The target is a DUF3562 domain-containing protein from Mycobacteriales.

Target sequence: MMTGVHHAEEQRHIDRVVDRLVQAFPLVPDEVISEAVAEAHRGFDSARIREFVPMLVERQCRAHFERHPAVVISA

Starting nanobody sequence: EVQLVESGGGLVQPGRSLTLSCAASGFLVSDVVMGWYRQAPGKQRELVAAILGGLTEYADSVKGRFTISRDNAKNSIYLQMNSLRPEDTALYYCAALFISTEKIYWGQGTQVTVSS

Structure prediction before any mutation:
Amino acid sequence: MMTGVHHAEEQRHIDRVVDRLVQAFPLVPDEVISEAVAEAHRGFDSARIREFVPMLVERQCRAHFERHPAVVISA
Amino acid sequence: EVQLVESGGGLVQPGRSLTLSCAASGFLVSDVVMGWYRQAPGKQRELVAAILGGLTEYADSVKGRFTISRDNAKNSIYLQMNSLRPEDTALYYCAALFISTEKIYWGQGTQVTVSS
């Protein structure tokens, strides 16, 4: 594969996913959101079609936090 | 059988608008990532816009000018293209990504030409 540019561009989109989730789920601590995004992102490490990975990460994380809304109790 | 049929392409003057349509069959557009790609002569195919559930994403070059939408009842997606520029000239493809199989299906494309 020719370039590392695709990883850098992908990471910019992933960073924007974190920003959107922080705004969408203000009761979830930022570090919980960041770790969930990082974990979901690692789950796509072997995906061949990379341009959709940030969107798939966002959908997975939103589904998770929507099932555990503001009543999710932090320990 | 998965099929994607694009329509709505044509020749338009710069600054004008055009709406592309993609009718899908063999699957529900609500179940997959749907998107529009484009390919200009001598260039690589690029993602223009995508929609998945309530999420949309756009290439930086079209953000603010193009809008992707989905009509689940008609099993179709659309691309509203406003403020068209000559650099938007390309063959536009509807695409469907099936997440679990990583299979992407392509339409045959519809030509958009923006020229005086």

Every structure and binding outcome described here is a computed prediction, and none has been measured.

## Variant 1: L55E/E102K

The parent, meaning the best design so far, is initially the starting nanobody. Its L55, in CDR2, lies against target E58, R59 and R62, while its E102, in CDR3, touches target A47 and hydrogen-bonds with R48.

With L55E/E102K, the design ranks far worse. No reliable complex is predicted, so the cause is uncertain. Plausibly, glutamate loses leucine's nonpolar contact, and lysine is repelled by target R48.

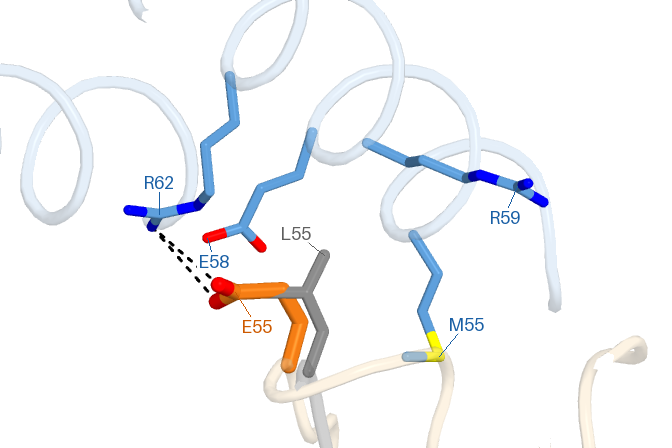
L55E beside target M55, E58, R59 and R62, with the old side chain gray, the new one orange and target residues blue. Here and below, any dashes link polar atoms that lie close in one sampled model; the text follows the consensus of the predictions, so the two can differ.

## Variant 2: L55K/E57D

Here lysine replaces binder L55 against the target helix. Aspartate shortens binder E57, which hydrogen-bonds to target H13 and forms a salt bridge with R20.

The pair is predicted to diminish binding greatly, again leaving no dependable pose. Both charges at binder position 55 have now accompanied a loss, suggesting a need for nonpolar surface, although neither is tested alone.

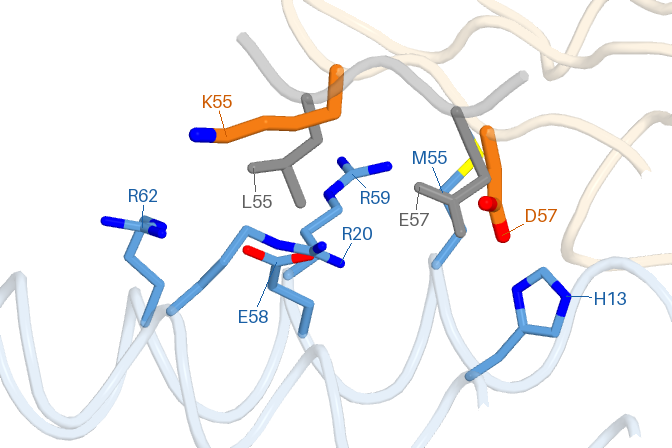
L55K/E57D with target H13, R20, M55, E58, R59 and R62.

## Variant 3: L52Q/L55D

Two CDR2 leucines become polar: L52, which rests on target M55, L56 and R59, and L55, which covers the adjoining helical surface.

This variant comes out far behind in the prediction, and its placement is too uncertain to assign contacts. The leucines probably shield methionine and the hydrocarbon stems of charged target residues, a job that glutamine and aspartate do poorly.

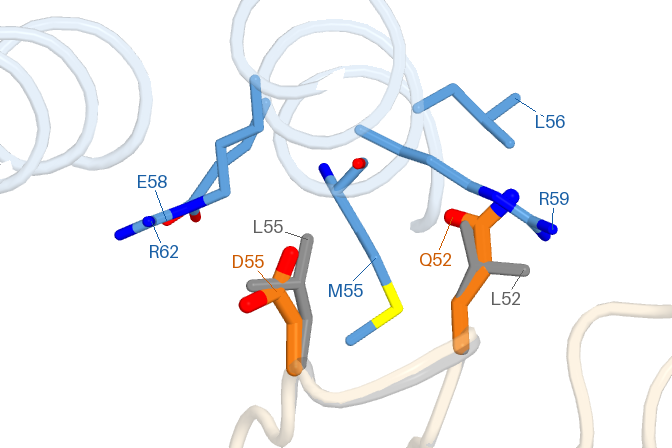
L52Q/L55D laid onto the parent's pose, near target M55, L56, E58, R59 and R62.

## Variant 4: L97F/I104L

In CDR3, binder L97, which touches target F52, becomes aromatic. Binder I104, which touches target I49, becomes its isomer leucine.

The result is a far better predicted binder and becomes the parent. Each new side chain reaches both target I49 and F52, although binder E102 loses its contact with target A47 and a hydrogen bond to the R48 backbone. A more continuous hydrophobic cluster likely outweighs those losses, but the credit belongs to the pair.

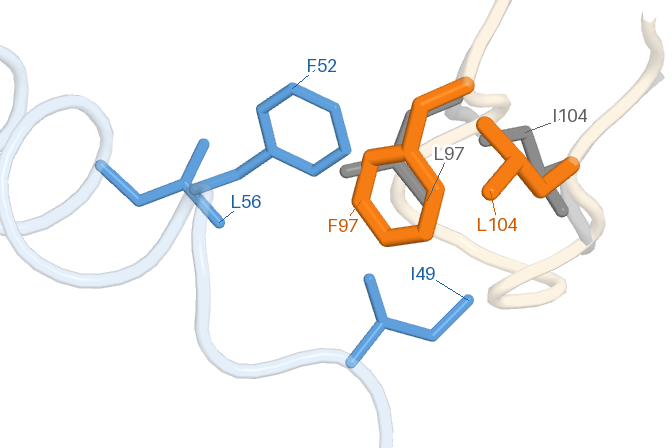
L97F/I104L with target I49, F52 and L56.

## Variant 5: E57R/L104I

E57R reverses a binder charge that, in this parent, pairs with target R20 while lying against M55 and near the like-charged E58. L104I restores isoleucine where binder leucine spans target I49 and F52.

Together they rank far worse. Binder R57 hydrogen-bonds to the backbone of target E51, but the salt bridge is gone. Binder I104 no longer reaches target F52, and binder L47 leaves target E51. These losses apparently matter more than the contacts that binder E102 recovers.

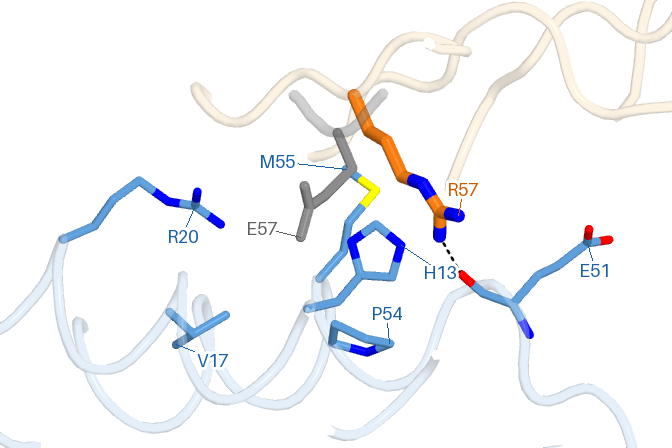
E57R among target H13, V17, R20, E51, P54 and M55.

## Variant 6: E57M/I99E

Methionine replaces binder E57, beside target R20, M55 and E58. In CDR3, glutamate replaces binder I99, which leans on target L56.

This combination is predicted to boost binding and is carried forward as the parent. Binder M57 gives up the salt bridge but nestles against target H13, P54 and M55. Binder E99 keeps the contact with target L56 and adds a salt bridge to R59. The gain may reflect better packing, relief of repulsion from target E58, the new ion pair, or a mixture.

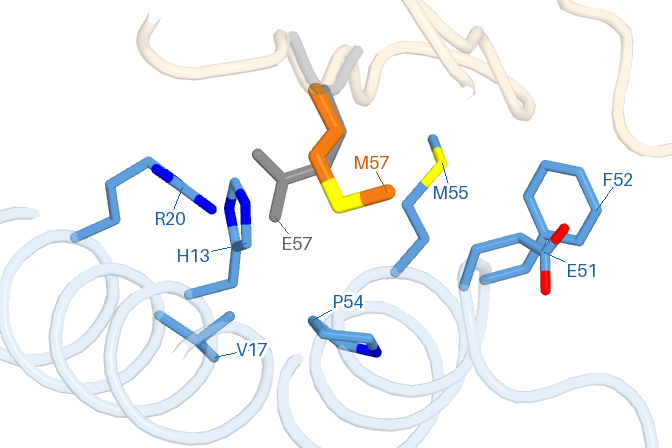
E57M with nearby target residues, including H13, R20, P54 and M55.

## Variant 7: T101I/K103I

Isoleucines replace binder T101 and K103, two CDR3 residues with no lasting target contact.

The variant ranks about level with the parent, which is retained. Neither isoleucine engages the target, and hydrophobic surface presumably offers little without a partner. Binder E102 gains contact with target R48 and a hydrogen bond to the I49 backbone, to no evident benefit.

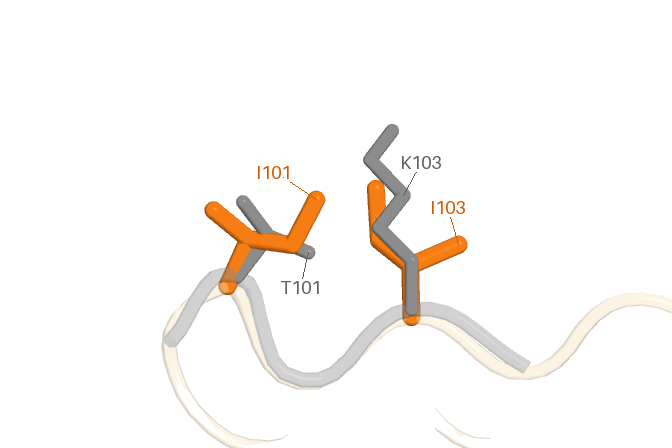
T101I/K103I, with no target residue close enough to draw.

## Variant 8: F97L/E102L

F97L removes the binder ring that sits against target I49 and F52. E102L removes a binder charge that now only grazes target A47, R48 and I49.

The design is a much poorer predicted binder. Its L97 retains target F52 but loses I49, and its L102 merely brushes I49. A thinner hydrophobic cluster is a likely cause, though losing the negative charge near target R48 could contribute.

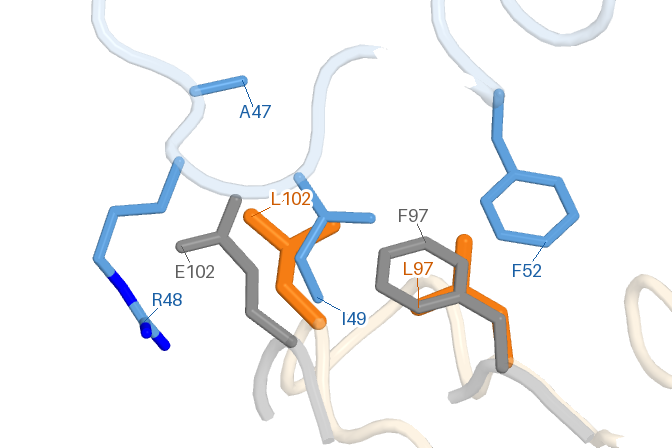
F97L/E102L beside target A47, R48, I49 and F52.

## Variant 9: F97S/E99S

Serine replaces both binder F97, the partner of target I49 and F52, and binder E99, the partner of target L56 and R59.

In the prediction, this pair falls far behind. Binder S97 touches only target F52, and S99 holds no persistent contact. Serine seems too small to fill either site, and it has no charge to offer the arginine.

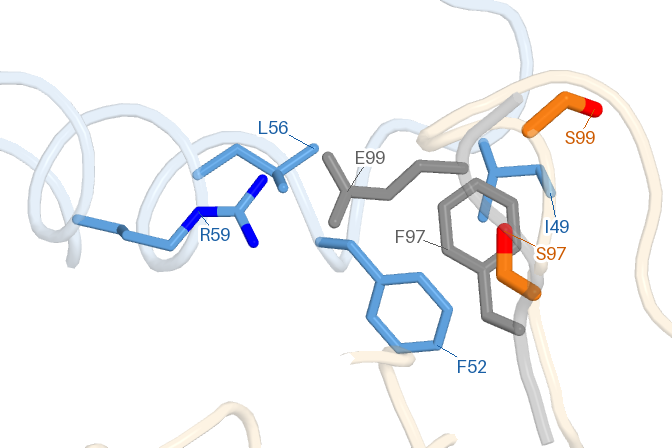
F97S/E99S with target I49, F52, L56 and R59.

## Variant 10: L52Y/F97W

Both replacements add bulk. Binder L52 currently contacts target M55 and R59, and binder F97 contacts target I49 and F52.

The enlarged design ranks far worse. Both new rings keep those partners and reach target L56, and binder Y52 hydrogen-bonds to target R59. Elsewhere, however, binder L55 loses target R62 and binder E99 loses its packing against target L56. The larger rings may displace their neighbours, so a local gain in contacts need not improve the whole interface.

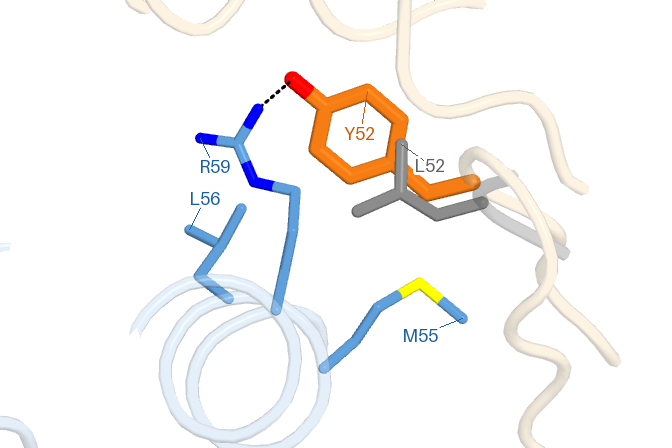
L52Y beside target M55, L56 and R59.

## Variant 11: I51L/L55V

These CDR2 replacements stay aliphatic. Binder I51 only skims target M55, whereas binder L55 extends across target E58, R59 and R62.

The pair is predicted to diminish binding. Binder L51 remains marginal, while V55 touches target M55 and E58 but neither arginine. Valine is probably too short, which suggests that reach matters here as well as hydrophobicity.

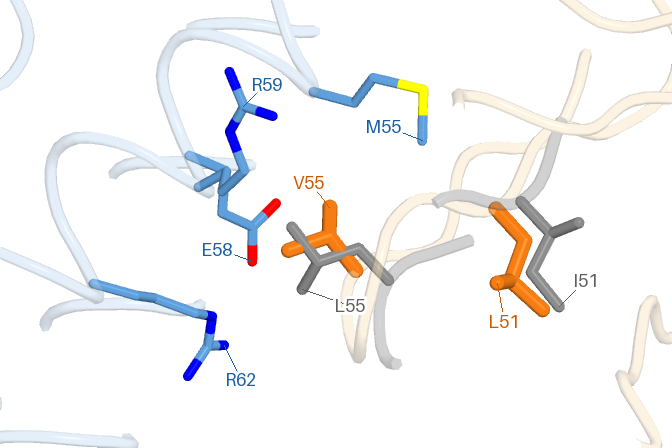
I51L/L55V with target M55, E58, R59 and R62.

## Variant 12: A50I/M57V

In CDR2, isoleucine enlarges A50, which sits against target F52 and M55. Valine shortens binder M57, which meets target H13, P54 and M55.

This is a far poorer predicted binder than the parent. Binder I50 finds no new partners, V57 keeps only target M55, and binder L47 loses target F52. Crowding at the first site and insufficient length at the second could each be responsible.

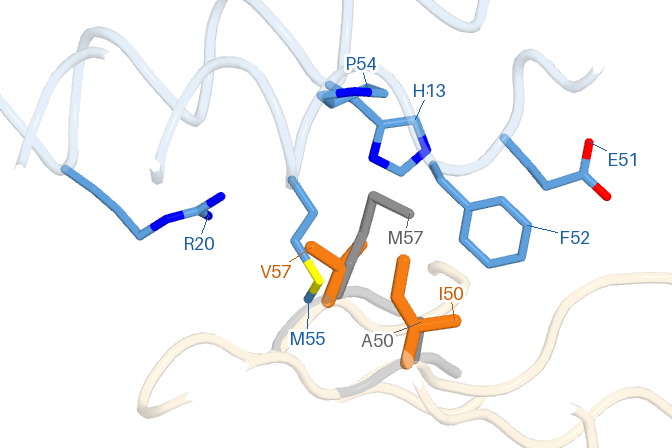
A50I/M57V among target H13, R20, E51, F52, P54 and M55.

## Variant 13: L55W/F97L

Tryptophan replaces binder L55 over target E58, R59 and R62, while leucine replaces binder F97 beside target I49 and F52.

The variant comes out far behind in the prediction. Binder W55 preserves the helix contacts and adds a hydrogen bond to target E58, but binder L97 again misses target I49. The parallel with variant 8 points toward F97L, without clearing the tryptophan.

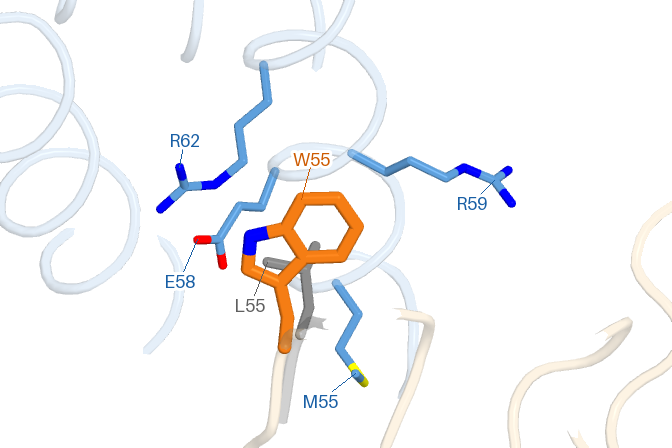
L55W against target M55, E58, R59 and R62.

## Variant 14: L55N/E99D

L55N puts a polar binder residue of similar size against target E58, R59 and R62. E99D shortens the binder side chain that meets target L56 and R59.

These replacements are predicted to diminish binding sharply. Binder D99 keeps both the packing and the salt bridge, whereas N55 makes only glancing contact with target M55, E58 and R62. Loss of leucine's nonpolar surface is therefore the likelier explanation.

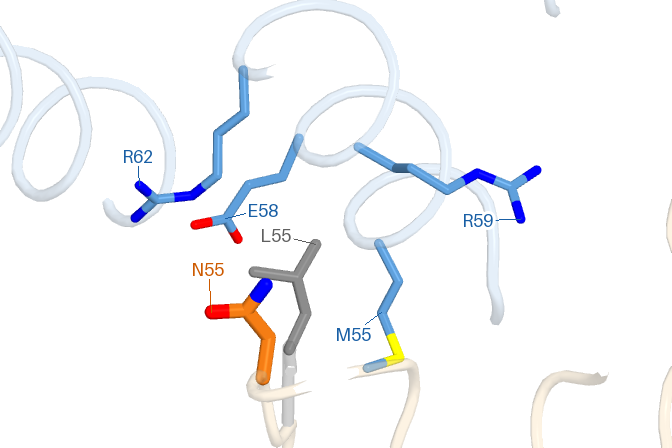
L55N near target M55, E58, R59 and R62.

## Variant 15: I51F/L55W

Aromatic residues replace binder I51, at the fringe of target M55, and binder L55, on target E58, R59 and R62.

Against the parent, this design ranks far worse. Binder F51 still hardly reaches the target, and W55 now rests only on target R62. Because tryptophan keeps broader contact in variant 13, F51 may be reshaping CDR2.

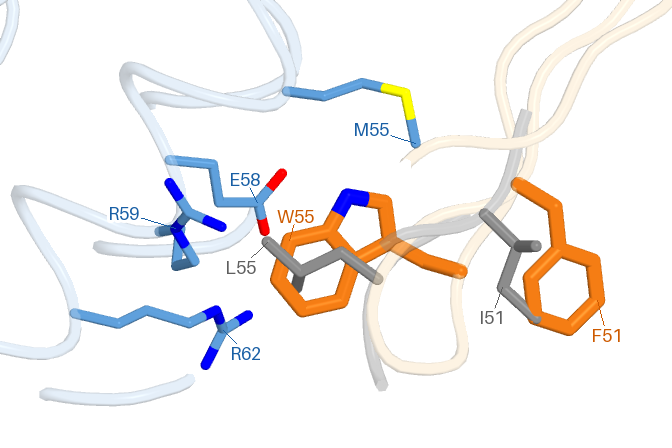
I51F/L55W with target M55, E58, R59 and R62.

## Variant 16: L28T/S100K

Threonine replaces L28 in CDR1, and lysine replaces S100 in CDR3. Neither original binder residue consistently touches the target.

Predicted binding is essentially unchanged, and the parent stays. The new side chains also lack steady contacts, which probably explains why the changes in polarity and charge are tolerated.

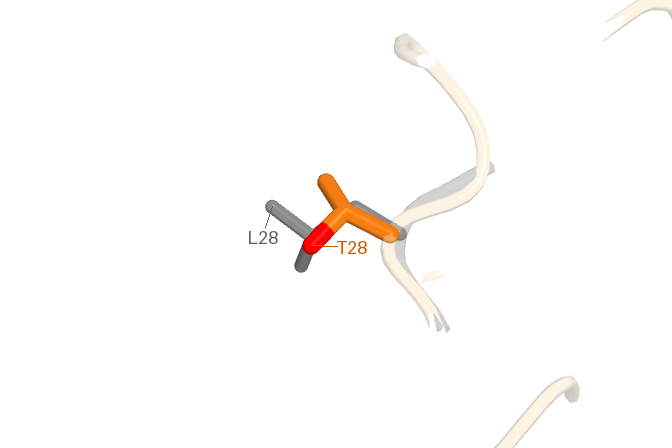
L28T, with no target residue near enough to show.

## Variant 17: Y58E/F97I

Glutamate replaces binder Y58, a CDR2 residue that just brushes target H13. Isoleucine replaces binder F97 against target I49 and F52.

The outcome is a poorer predicted binder. The glutamate remains peripheral, while binder I97 loses target I49. Binder L104 also loses target F52, binder L55 loses target R62, and binder D60 comes near the like-charged target E9. Looser packing without the ring is plausible, though the added charge may share the blame.

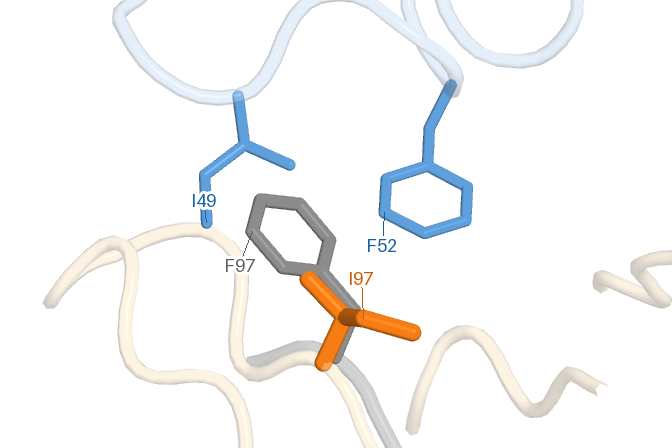
F97I beside target I49 and F52.

## What the predictions favor

The best design overall is variant 6. It carries E57M/L97F/I99E/I104L and ranks far better than the start, with a confidently predicted interface.

Final sequence: EVQLVESGGGLVQPGRSLTLSCAASGFLVSDVVMGWYRQAPGKQRELVAAILGGLTMYADSVKGRFTISRDNAKNSIYLQMNSLRPEDTALYYCAAFFESTEKLYWGQGTQVTVSS

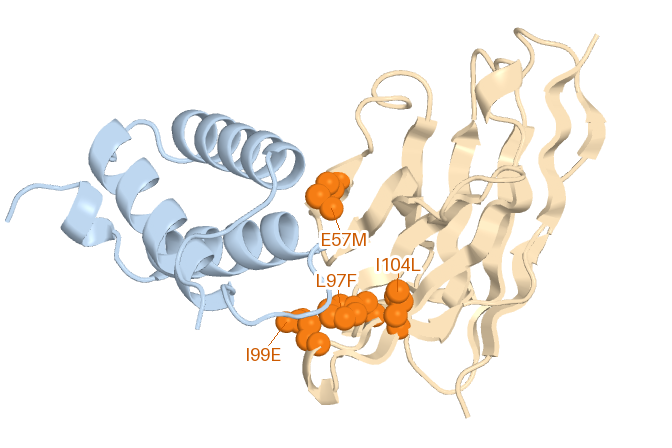
The final complex, with the target pale blue, the binder pale orange and side chains that differ from the start as orange spheres.

The predictions favor a close hydrophobic fit around target F52, supplied by binder V33, Y37, L47, A50, F97 and L104. Phenylalanine appears to suit position 97 because it also reaches target I49. Leucine, isoleucine and serine miss that contact, and tryptophan accompanies losses nearby.

Along the target surface from P54 to R62, the favored binder residues are leucines at 52 and 55 and a flexible methionine at 57. Polar partners complete the interface: binder Y37 hydrogen-bonds to target E51, binder E99 pairs with target R59, and framework D60 pairs with target R12 and R16.

Since replacements come in pairs, preferences at single positions remain inferences. With that caution, the predictions argue against charged, polar, shorter or much larger residues at binder position 55, extra bulk at 50 or 52, and arginine, aspartate or valine at 57. Changes at the noncontacting positions 28, 100, 101 and 103 offer little. They favor nonpolar side chains sized to their sites, with charges placed where an opposite charge is within reach.